# Shaping a minibinder against Paenibacillus dTMP kinase

The binder covers a mostly helical surface of Paenibacillus dTMP kinase, where exposed nonpolar side chains lie beside polar and acidic ones. It has 67 residues and meets this patch with three helices and a loop. All structures here, and all verdicts on binding, come from computation rather than measurement.

Target: MRRTGHLVVVEGISACGKSHLIEQLAPHLLLYGHSVYVFEWNSNRVIRALTAYLVKKRWLTTNIYSFLQWISFMVDYFCIIIPKLAWGHTLICDRYIYTGLVRDEANQANPKFGNWLLKWARKPDLVFFVDRSPEECYQRMLLRGKKLFHMNQAILSNEQIKNKDLFYLRRCRRIYHRIFSQLMRSQSLQVHILRDGWDEMLFYVDSYFTDHQFMETKAR

Starting binder: GLLRSLYRYFRDRADAGDGDIDEAALALAGELIYDRLRELVDEGRVKMSDDSIRARVRYYIRFFRRR

Structure prediction before any mutation:
């Protein structure tokens, strides 16, 4: 039997605060003694450049975007995620296959590849869903001067939708909740919905890795 | 690792019914955590400002002080 590392996934809609929590989690696990690697969804420079080029030329369709996202993930899955886990690393994934599933549904792309991959991909040991309201996430995006990128053409073309970015964020949040509810039932996936930030995440992380359980849980 | 050892140390003192927290032990724990985090930053393994390191040390010391 081979020792494998641990896969910890952090998910959430855009601007929900995932990066801050990951910055808190990584040093915690390093101090605890883990070999830690932080992975980011869609970090392949070639695919990001191709995506940006297709956006600039207005050639990017919903299904092409989905395809590029999944190809990027598959490269990273076999070249980074699986090898790091096999080497005994604890991976902190800033987004995982659930981002692809949510984006495909939110963009009305073909769901078949993502659903197939869900059956075979390494199941995370812990999943954190950072459940910040879409309204807060939208305001955080505005303060940062960022625009939401998405490929839902029905939303982009609908003149009756006043705030298209907020509408899309709300759609993503609903899809996240549905998908995680289904996966918790069907795959016994350990998903923790976070609303109170690092203290909440720390409790579940320590509970999973066990050595710190007696300090925090006995206090109730 | 360092954090595991420190949690075990302070937990064991609480379980033995030792009611008083040794402030010197807490100060030493804080310095060990600070030194380890500084080392991790210098090695490029984490990205933390000095203020962030000190805030994290205070966060852990608060946990050690509770019973």
């Amino acid at each position: 039997m081979r020792r494998t590392g641990h896969l910890v996934v952090v998910e959430g809609i855009s601007a929900c605060g995932k990066s801050h929590l990951i910055e808190q989690l990584a040093p915690h696990l390093l101090l605890y003694g883990h070999s830690v690697y932080v992975f980011e969804w869609n970090s392949n420079r070639v695919i990001r450049a191709l995506t940006a080029y297709l956006v600039k030329k207005r050639w990017l369709t919903t299904n092409i975007y989905s395809f590029l996202q999944w190809i990027s993930f598959m490269v990273d899955y076999f070249c980074i995620i699986i090898p790091k886990l096999a080497w005994g690393h604890t991976l902190i994934c800033d987004r995982y296959i659930y981002t692809g599933l949510v984006r495909d549904e939110a963009n009305q792309a073909n769901p078949k590849f993502g659903n197939w991959l869900l059956k075979w991909a390494r199941k995370p040991d812990l999943v954190f869903f950072v459940d910040r309201s879409p309204e807060e996430c939208y305001q955080r995006m505005l303060l940062r001067g960022k625009k939401l990128f998405h490929m839902n053409q029905a939303i982009l073309s609908n003149e009756q939708i006043k705030n298209k970015d907020l509408f899309y964020l709300r759609r993503c949040r609903r899809i996240y909740h549905r998908i995680f509810s289904q996966l918790m039932r069907s795959q016994s996936l350990q998903v923790h919905i976070l609303r109170d930030g690092w203290d909440e995440m720390l409790f579940y992380v320590d509970s999973y890795f066990t050595d710190h359980q007696f300090m925090e849980t006995k206090a109730r | 690792g360092l954090l595991r050892s420190l949690y075990r140390y302070f937990r064991d003192r609480a379980d033995a019914g030792d009611g008083d927290i040794d402030e010197a032990a807490l100060a030493l724990a804080g310095e060990l955590i600070y030194d380890r985090l500084r080392e991790l930053v210098d090695e490029g393994r984490v990205k933390m400002s000095d203020d962030s390191i000190r805030a994290r040390v205070r966060y852990y010391i608060r946990f050690f002080r509770r019973r």

Each trial changes the binder and is compared with the current lead, the best design so far.

## Leu40→Phe

Q: Leu40, in helix 2, rests on target Leu30. Is the binder worse after Leu40→Phe?

A: No, it is predicted to bind better and becomes the current lead. Phe40 reaches target Leu31 as well as Leu30, probably burying more nonpolar surface.

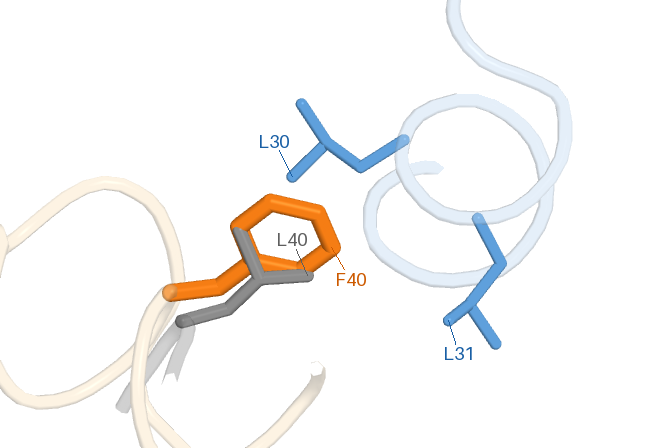
Leu40→Phe beside target Leu30 and Leu31, with the old side chain gray, the new one orange and target residues blue. Dashes in these pictures mark polar contacts in a single prediction; a bond that most other predictions lack is treated as absent in the text.

## Leu2→Tyr and Tyr60→Phe

Q: Leu2, in helix 1, hydrogen-bonds backbone to backbone with target Leu31. Tyr60, in helix 3, hydrogen-bonds to target His28 and packs against His28 and Leu31. Is binding stronger or weaker with Leu2→Tyr and Tyr60→Phe?

A: Much weaker, the prediction says, and no reliable pose emerges. Losing Tyr60's hydroxyl may matter, but either change could be responsible.

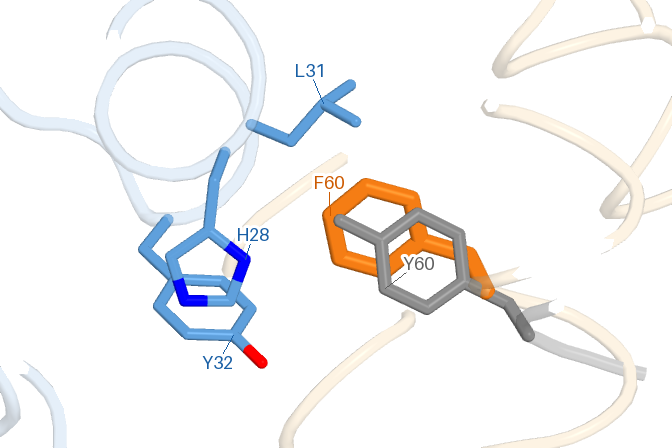
Tyr60→Phe with target His28, Leu31 and Tyr32.

## Arg36→Met and Tyr59→Phe

Q: Arg36, in helix 2, lies against target Leu31, and Tyr59, in helix 3, against target Leu202. Would you keep Arg36→Met with Tyr59→Phe?

A: Drop them; predicted binding suffers badly. Both remove polar groups, but the placement is too uncertain to show why that might matter.

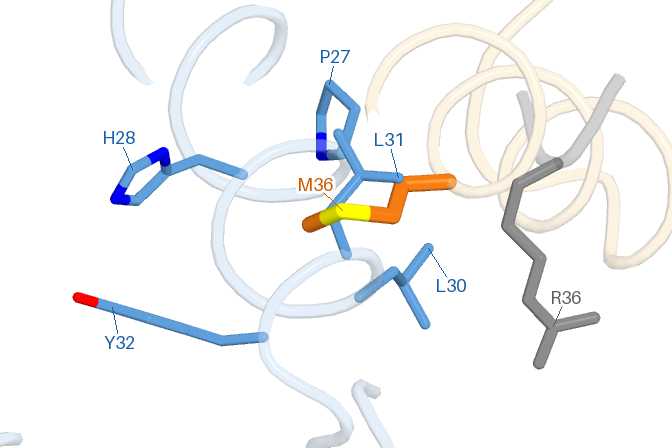
Arg36→Met, overlaid on the earlier pose, near target Pro27, His28, Leu30, Leu31 and Tyr32.

## Arg36→Gln and Phe40→Ile

Q: Arg36 touches target Leu31, while Phe40 covers Leu30 and Leu31. Should I expect Arg36→Gln with Phe40→Ile to boost binding?

A: No, expect a decline. No dependable pose is found, though the smaller side chains might cover the leucines less well.

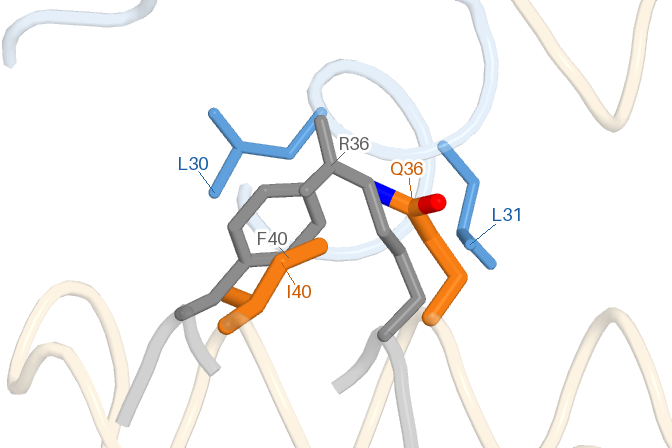
Phe40→Ile and Arg36→Gln by target Leu30 and Leu31.

## Leu37→Tyr and Tyr60→Glu

Q: Leu37, in helix 2, meets target Leu31, and Tyr60 engages His28 and Leu31. Does Leu37→Tyr with Tyr60→Glu help, hurt or do neither?

A: It hurts predicted binding greatly and leaves the pose uncertain. A charge replacing a ring beside target Leu31 is one plausible cause.

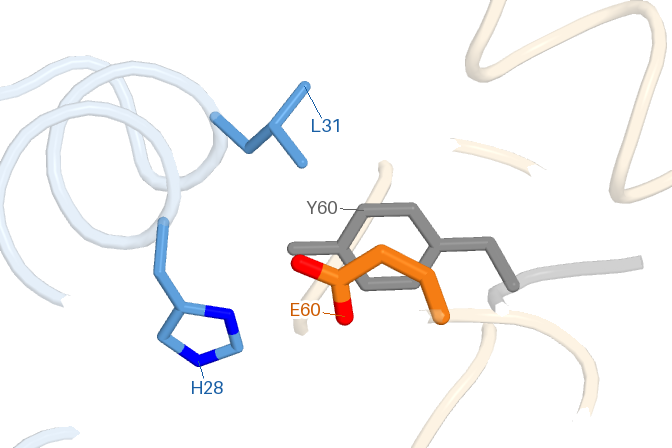
Tyr60→Glu next to target His28 and Leu31.

## Phe40→Trp and Val46→Ile

Q: Phe40 sits on the target's leucine pair, and loop residue Val46 started out against target Pro27. Is the binder worse after Phe40→Trp and Val46→Ile?

A: Yes, it is predicted to bind worse, with no trustworthy pose. Tryptophan may be too bulky here, though neither change is tested alone.

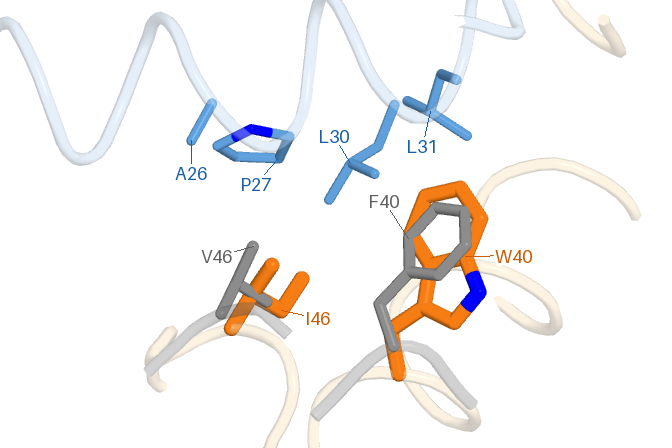
Phe40→Trp and Val46→Ile near target Ala26, Pro27, Leu30 and Leu31.

## Tyr7→Ile and Tyr60→Leu

Q: Tyr7, in helix 1, has no consistent target contact, whereas Tyr60 bonds to target His28. Is binding stronger or weaker with Tyr7→Ile and Tyr60→Leu?

A: Far weaker in the model, which settles on no clear pose. Three different Tyr60 replacements have now fared badly, suggesting its ring and hydroxyl matter, although each had a companion change.

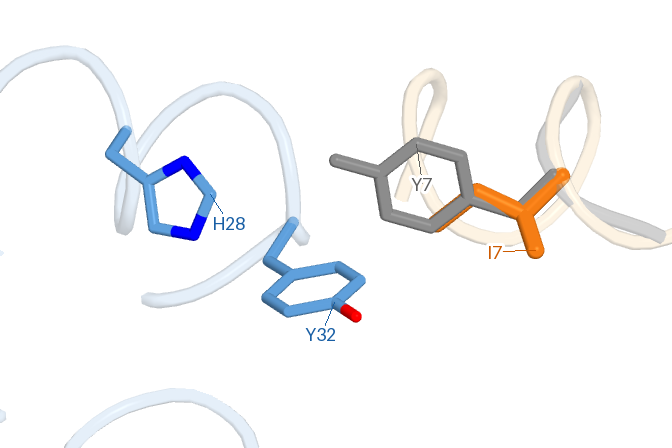
Tyr7→Ile, superposed on the earlier pose, with target His28 and Tyr32.

## Leu3→Ile and Arg56→Lys

Q: Leu3, in helix 1, contacts target Leu31 and Tyr32, with a backbone bond to Leu31. Arg56, in helix 3, hydrogen-bonds to target Gln24. Would you keep Leu3→Ile with Arg56→Lys?

A: Drop them; computed binding falls. Both changes are conservative, and without a reliable pose the loss is unexplained.

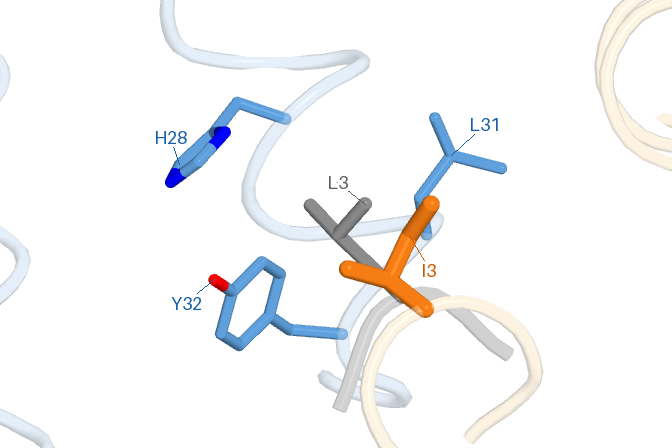
Leu3→Ile among target His28, Leu31 and Tyr32.

## Arg4→Trp

Q: Arg4, in helix 1, only grazes target Tyr32 and Gln213. Should I expect Arg4→Trp to boost binding?

A: No, expect a decline in this lead. The pose is uncertain, so contacts offer no explanation.

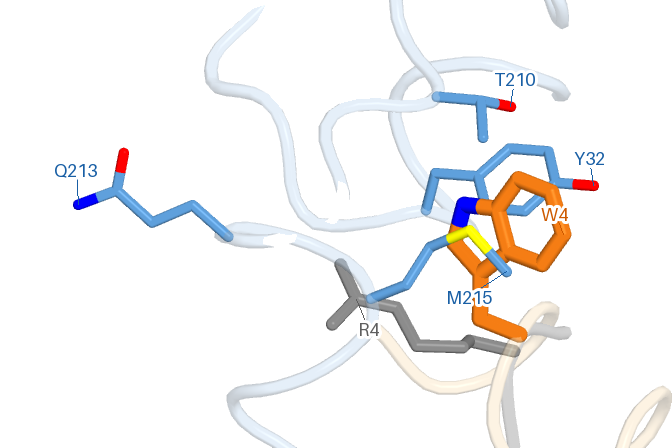
Arg4→Trp near target Tyr32, Thr210, Gln213 and Met215.

## Leu3→Trp and Arg56→Met

Q: Leu3 lies on target Leu31 and Tyr32, and Arg56 bonds to target Gln24. Does Leu3→Trp with Arg56→Met help, hurt or do neither?

A: It helps predicted binding greatly, and both changes enter the current lead. Trp3 keeps the old contacts, adds target His28 and hydrogen-bonds to Asp206. Met56 gives up the hydrogen bonds but packs against target Gln24 and Pro27. Elsewhere, binder Arg4 and Arg45 gain bonds to the target backbone, and Leu37 reaches target Pro27 as Val46 leaves it. Tryptophan probably suits a site that is both nonpolar and acidic, but the pair shares the credit.

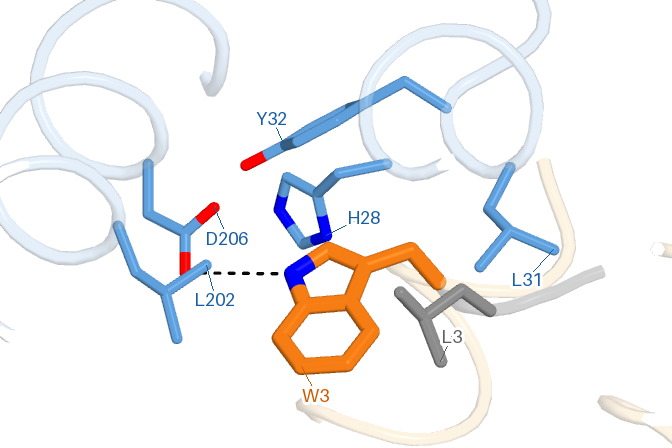
Leu3→Trp with target His28, Leu31, Tyr32, Leu202 and Asp206.

## Leu2→Val and Tyr59→Trp

Q: Leu2 bonds to target Leu31's backbone. Tyr59 now lies against target Trp198, Asp199 and Leu202, hydrogen-bonding to Asp199. Is the binder worse after Leu2→Val and Tyr59→Trp?

A: Yes, predicted binding is far worse. Both positions keep their contacts, and binder Arg4 merely moves its hydrogen bond from target Phe209 to Gln213, so contacts do not explain the drop.

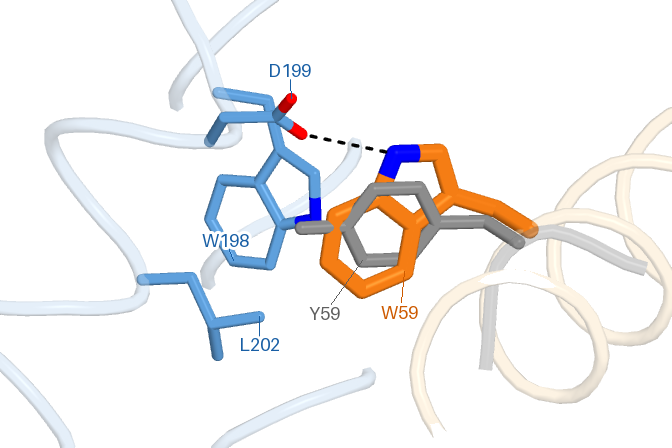
Tyr59→Trp against target Trp198, Asp199 and Leu202.

## Arg4→Trp and Val46→Ile

Q: Arg4 now touches target Tyr32 and bonds to Phe209's backbone, while Val46 touches target Leu30. Is binding stronger or weaker with Arg4→Trp and Val46→Ile?

A: Stronger, as modelled, and both join the current lead. Trp4 spreads across target Tyr32, Asp206, Phe209 and Thr210, and Ile46 spans Pro27 and Leu30. Each change appeared in an earlier losing variant, so the gain may depend on their pairing or on Trp3 and Met56 being present.

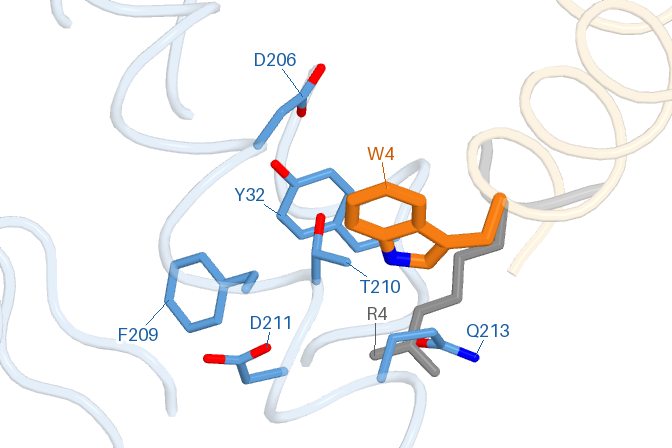
Arg4→Trp near target Tyr32, Asp206, Phe209, Thr210, Asp211 and Gln213.

## Phe40→Asp and Phe63→Trp

Q: Phe40 covers target Leu30 and Leu31, and Phe63, in helix 3, touches target Leu202. Would you keep Phe40→Asp with Phe63→Trp?

A: Drop them; predicted binding suffers. Asp40 loses Leu31, though binder Ile33 picks it up, and Trp63 finds no new partner. A charge on the leucine patch is the likelier culprit.

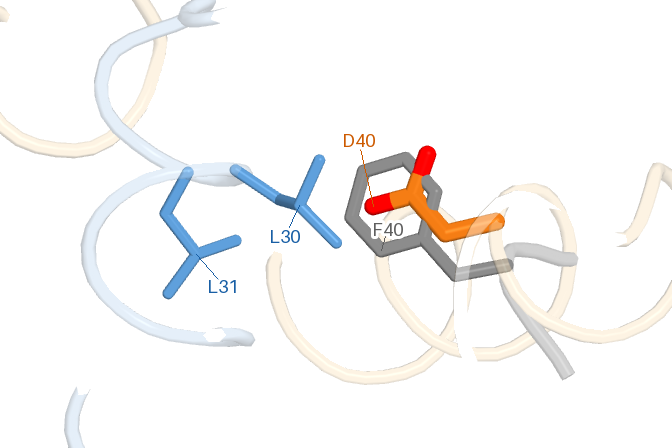
Phe40→Asp beside target Leu30 and Leu31.

## Trp3→Phe

Q: Trp3 contacts target His28, Leu31, Tyr32 and Asp206. Should I expect Trp3→Phe to boost binding?

A: No, expect a steep decline. Phe3 keeps the other partners but loses Asp206, and binder Phe63 leaves target Leu202. This single change suggests that tryptophan's reach and ring NH both count.

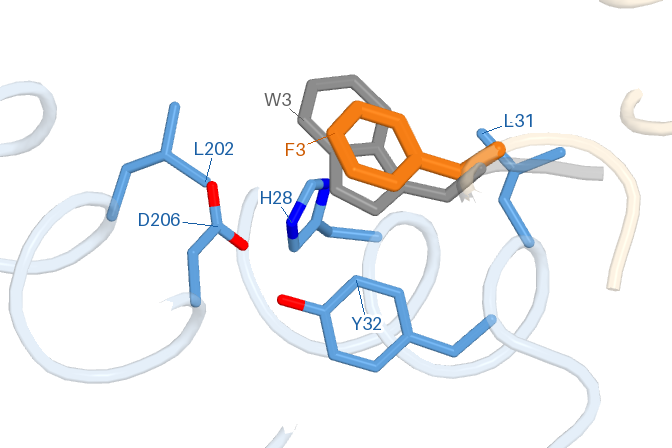
Trp3→Phe amid target His28, Leu31, Tyr32, Leu202 and Asp206.

## Trp4→Tyr

Q: Trp4 lies across target Tyr32, Asp206, Phe209 and Thr210. Does Trp4→Tyr help, hurt or do neither?

A: It hurts predicted binding. Tyr4 retains only Thr210, so in this lead the smaller ring apparently cannot span the site.

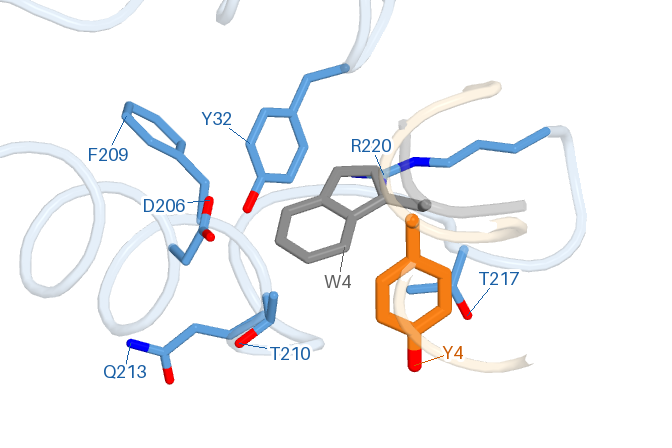
Trp4→Tyr with target residues including Tyr32, Asp206, Phe209 and Thr210.

## Gly19→Asp

Q: Gly19, in a loop, makes no lasting target contact. Is the binder worse after Gly19→Asp?

A: No, it is predicted to bind about the same, and Gly19 stays. Asp19 is also clear of the target, which probably explains the tolerance.

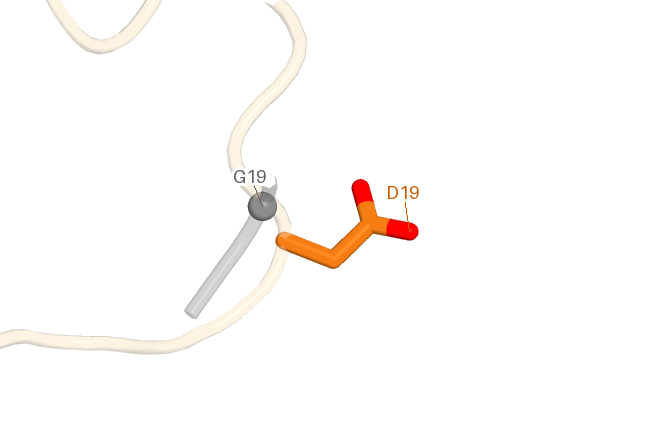
Gly19→Asp, with no target residue close enough to draw.

## Leu37→Ile

Q: Leu37 touches target Pro27 and Leu31. Is binding stronger or weaker with Leu37→Ile?

A: Neither; the predictions are about equal, and Leu37 stays. Ile37 keeps Leu31 but loses Pro27, suggesting that this Pro27 contact contributes little.

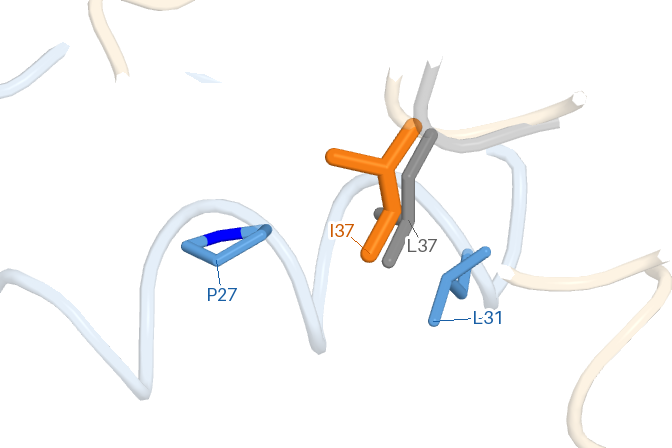
Leu37→Ile by target Pro27 and Leu31.

## Trp3→Met and Ile46→Met

Q: Trp3 bonds to target Leu31 and Asp206 and packs against His28 and Tyr32, while Ile46 covers Pro27 and Leu30. Would you keep Trp3→Met with Ile46→Met?

A: Drop them; predicted binding falls sharply and the binder shifts. Met46 keeps its partners, but Met3 only touches target Leu31 and Tyr32. Binder Leu2 loses its backbone bond, and Trp4 slips off target Asp206 and Phe209. Losing Trp3 is the likelier cause, as Trp3→Phe also suggests.

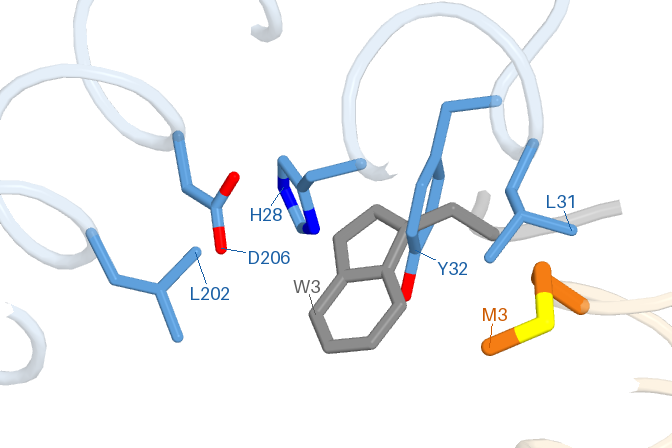
Trp3→Met near target His28, Leu31, Tyr32, Leu202 and Asp206.

## What this target wants

The best design carries Leu3→Trp, Arg4→Trp, Leu40→Phe, Val46→Ile and Arg56→Met. It is predicted to bind far better than the start, with a confidently modelled interface.

Final binder: GLWWSLYRYFRDRADAGDGDIDEAALALAGELIYDRLREFVDEGRIKMSDDSIRAMVRYYIRFFRRR

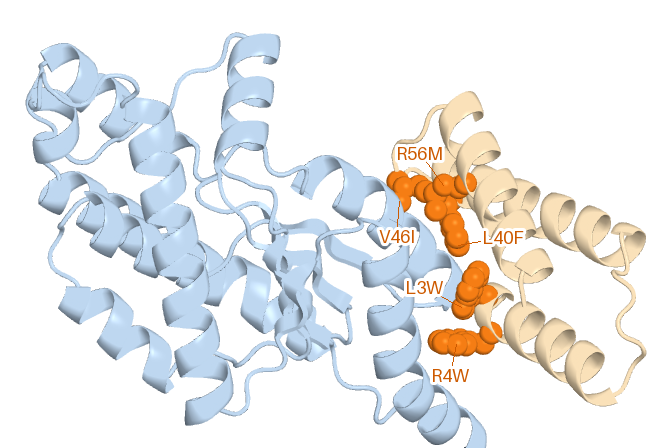
The final complex, with the target pale blue, the binder pale orange and changed side chains as orange spheres.

The predictions favor tryptophan at binder position 3, covering target His28, Leu31 and Tyr32 while bonding to Asp206. With that in place, they favor another at position 4, reaching target Phe209 and Thr210. The binder's first three residues add backbone bonds to target Leu31 and Tyr32.

Over target Pro27, Leu30 and Leu31, they favor nonpolar binder side chains: phenylalanine at 40, leucine or isoleucine at 37, and, on paired evidence, isoleucine at 46 and methionine at 56. They also support keeping binder Tyr60 against target His28, and Tyr59 and Phe63 around target Leu202, though none was changed alone.

They disfavor smaller side chains in place of either tryptophan and, less certainly, an acidic residue at binder position 40 or 60.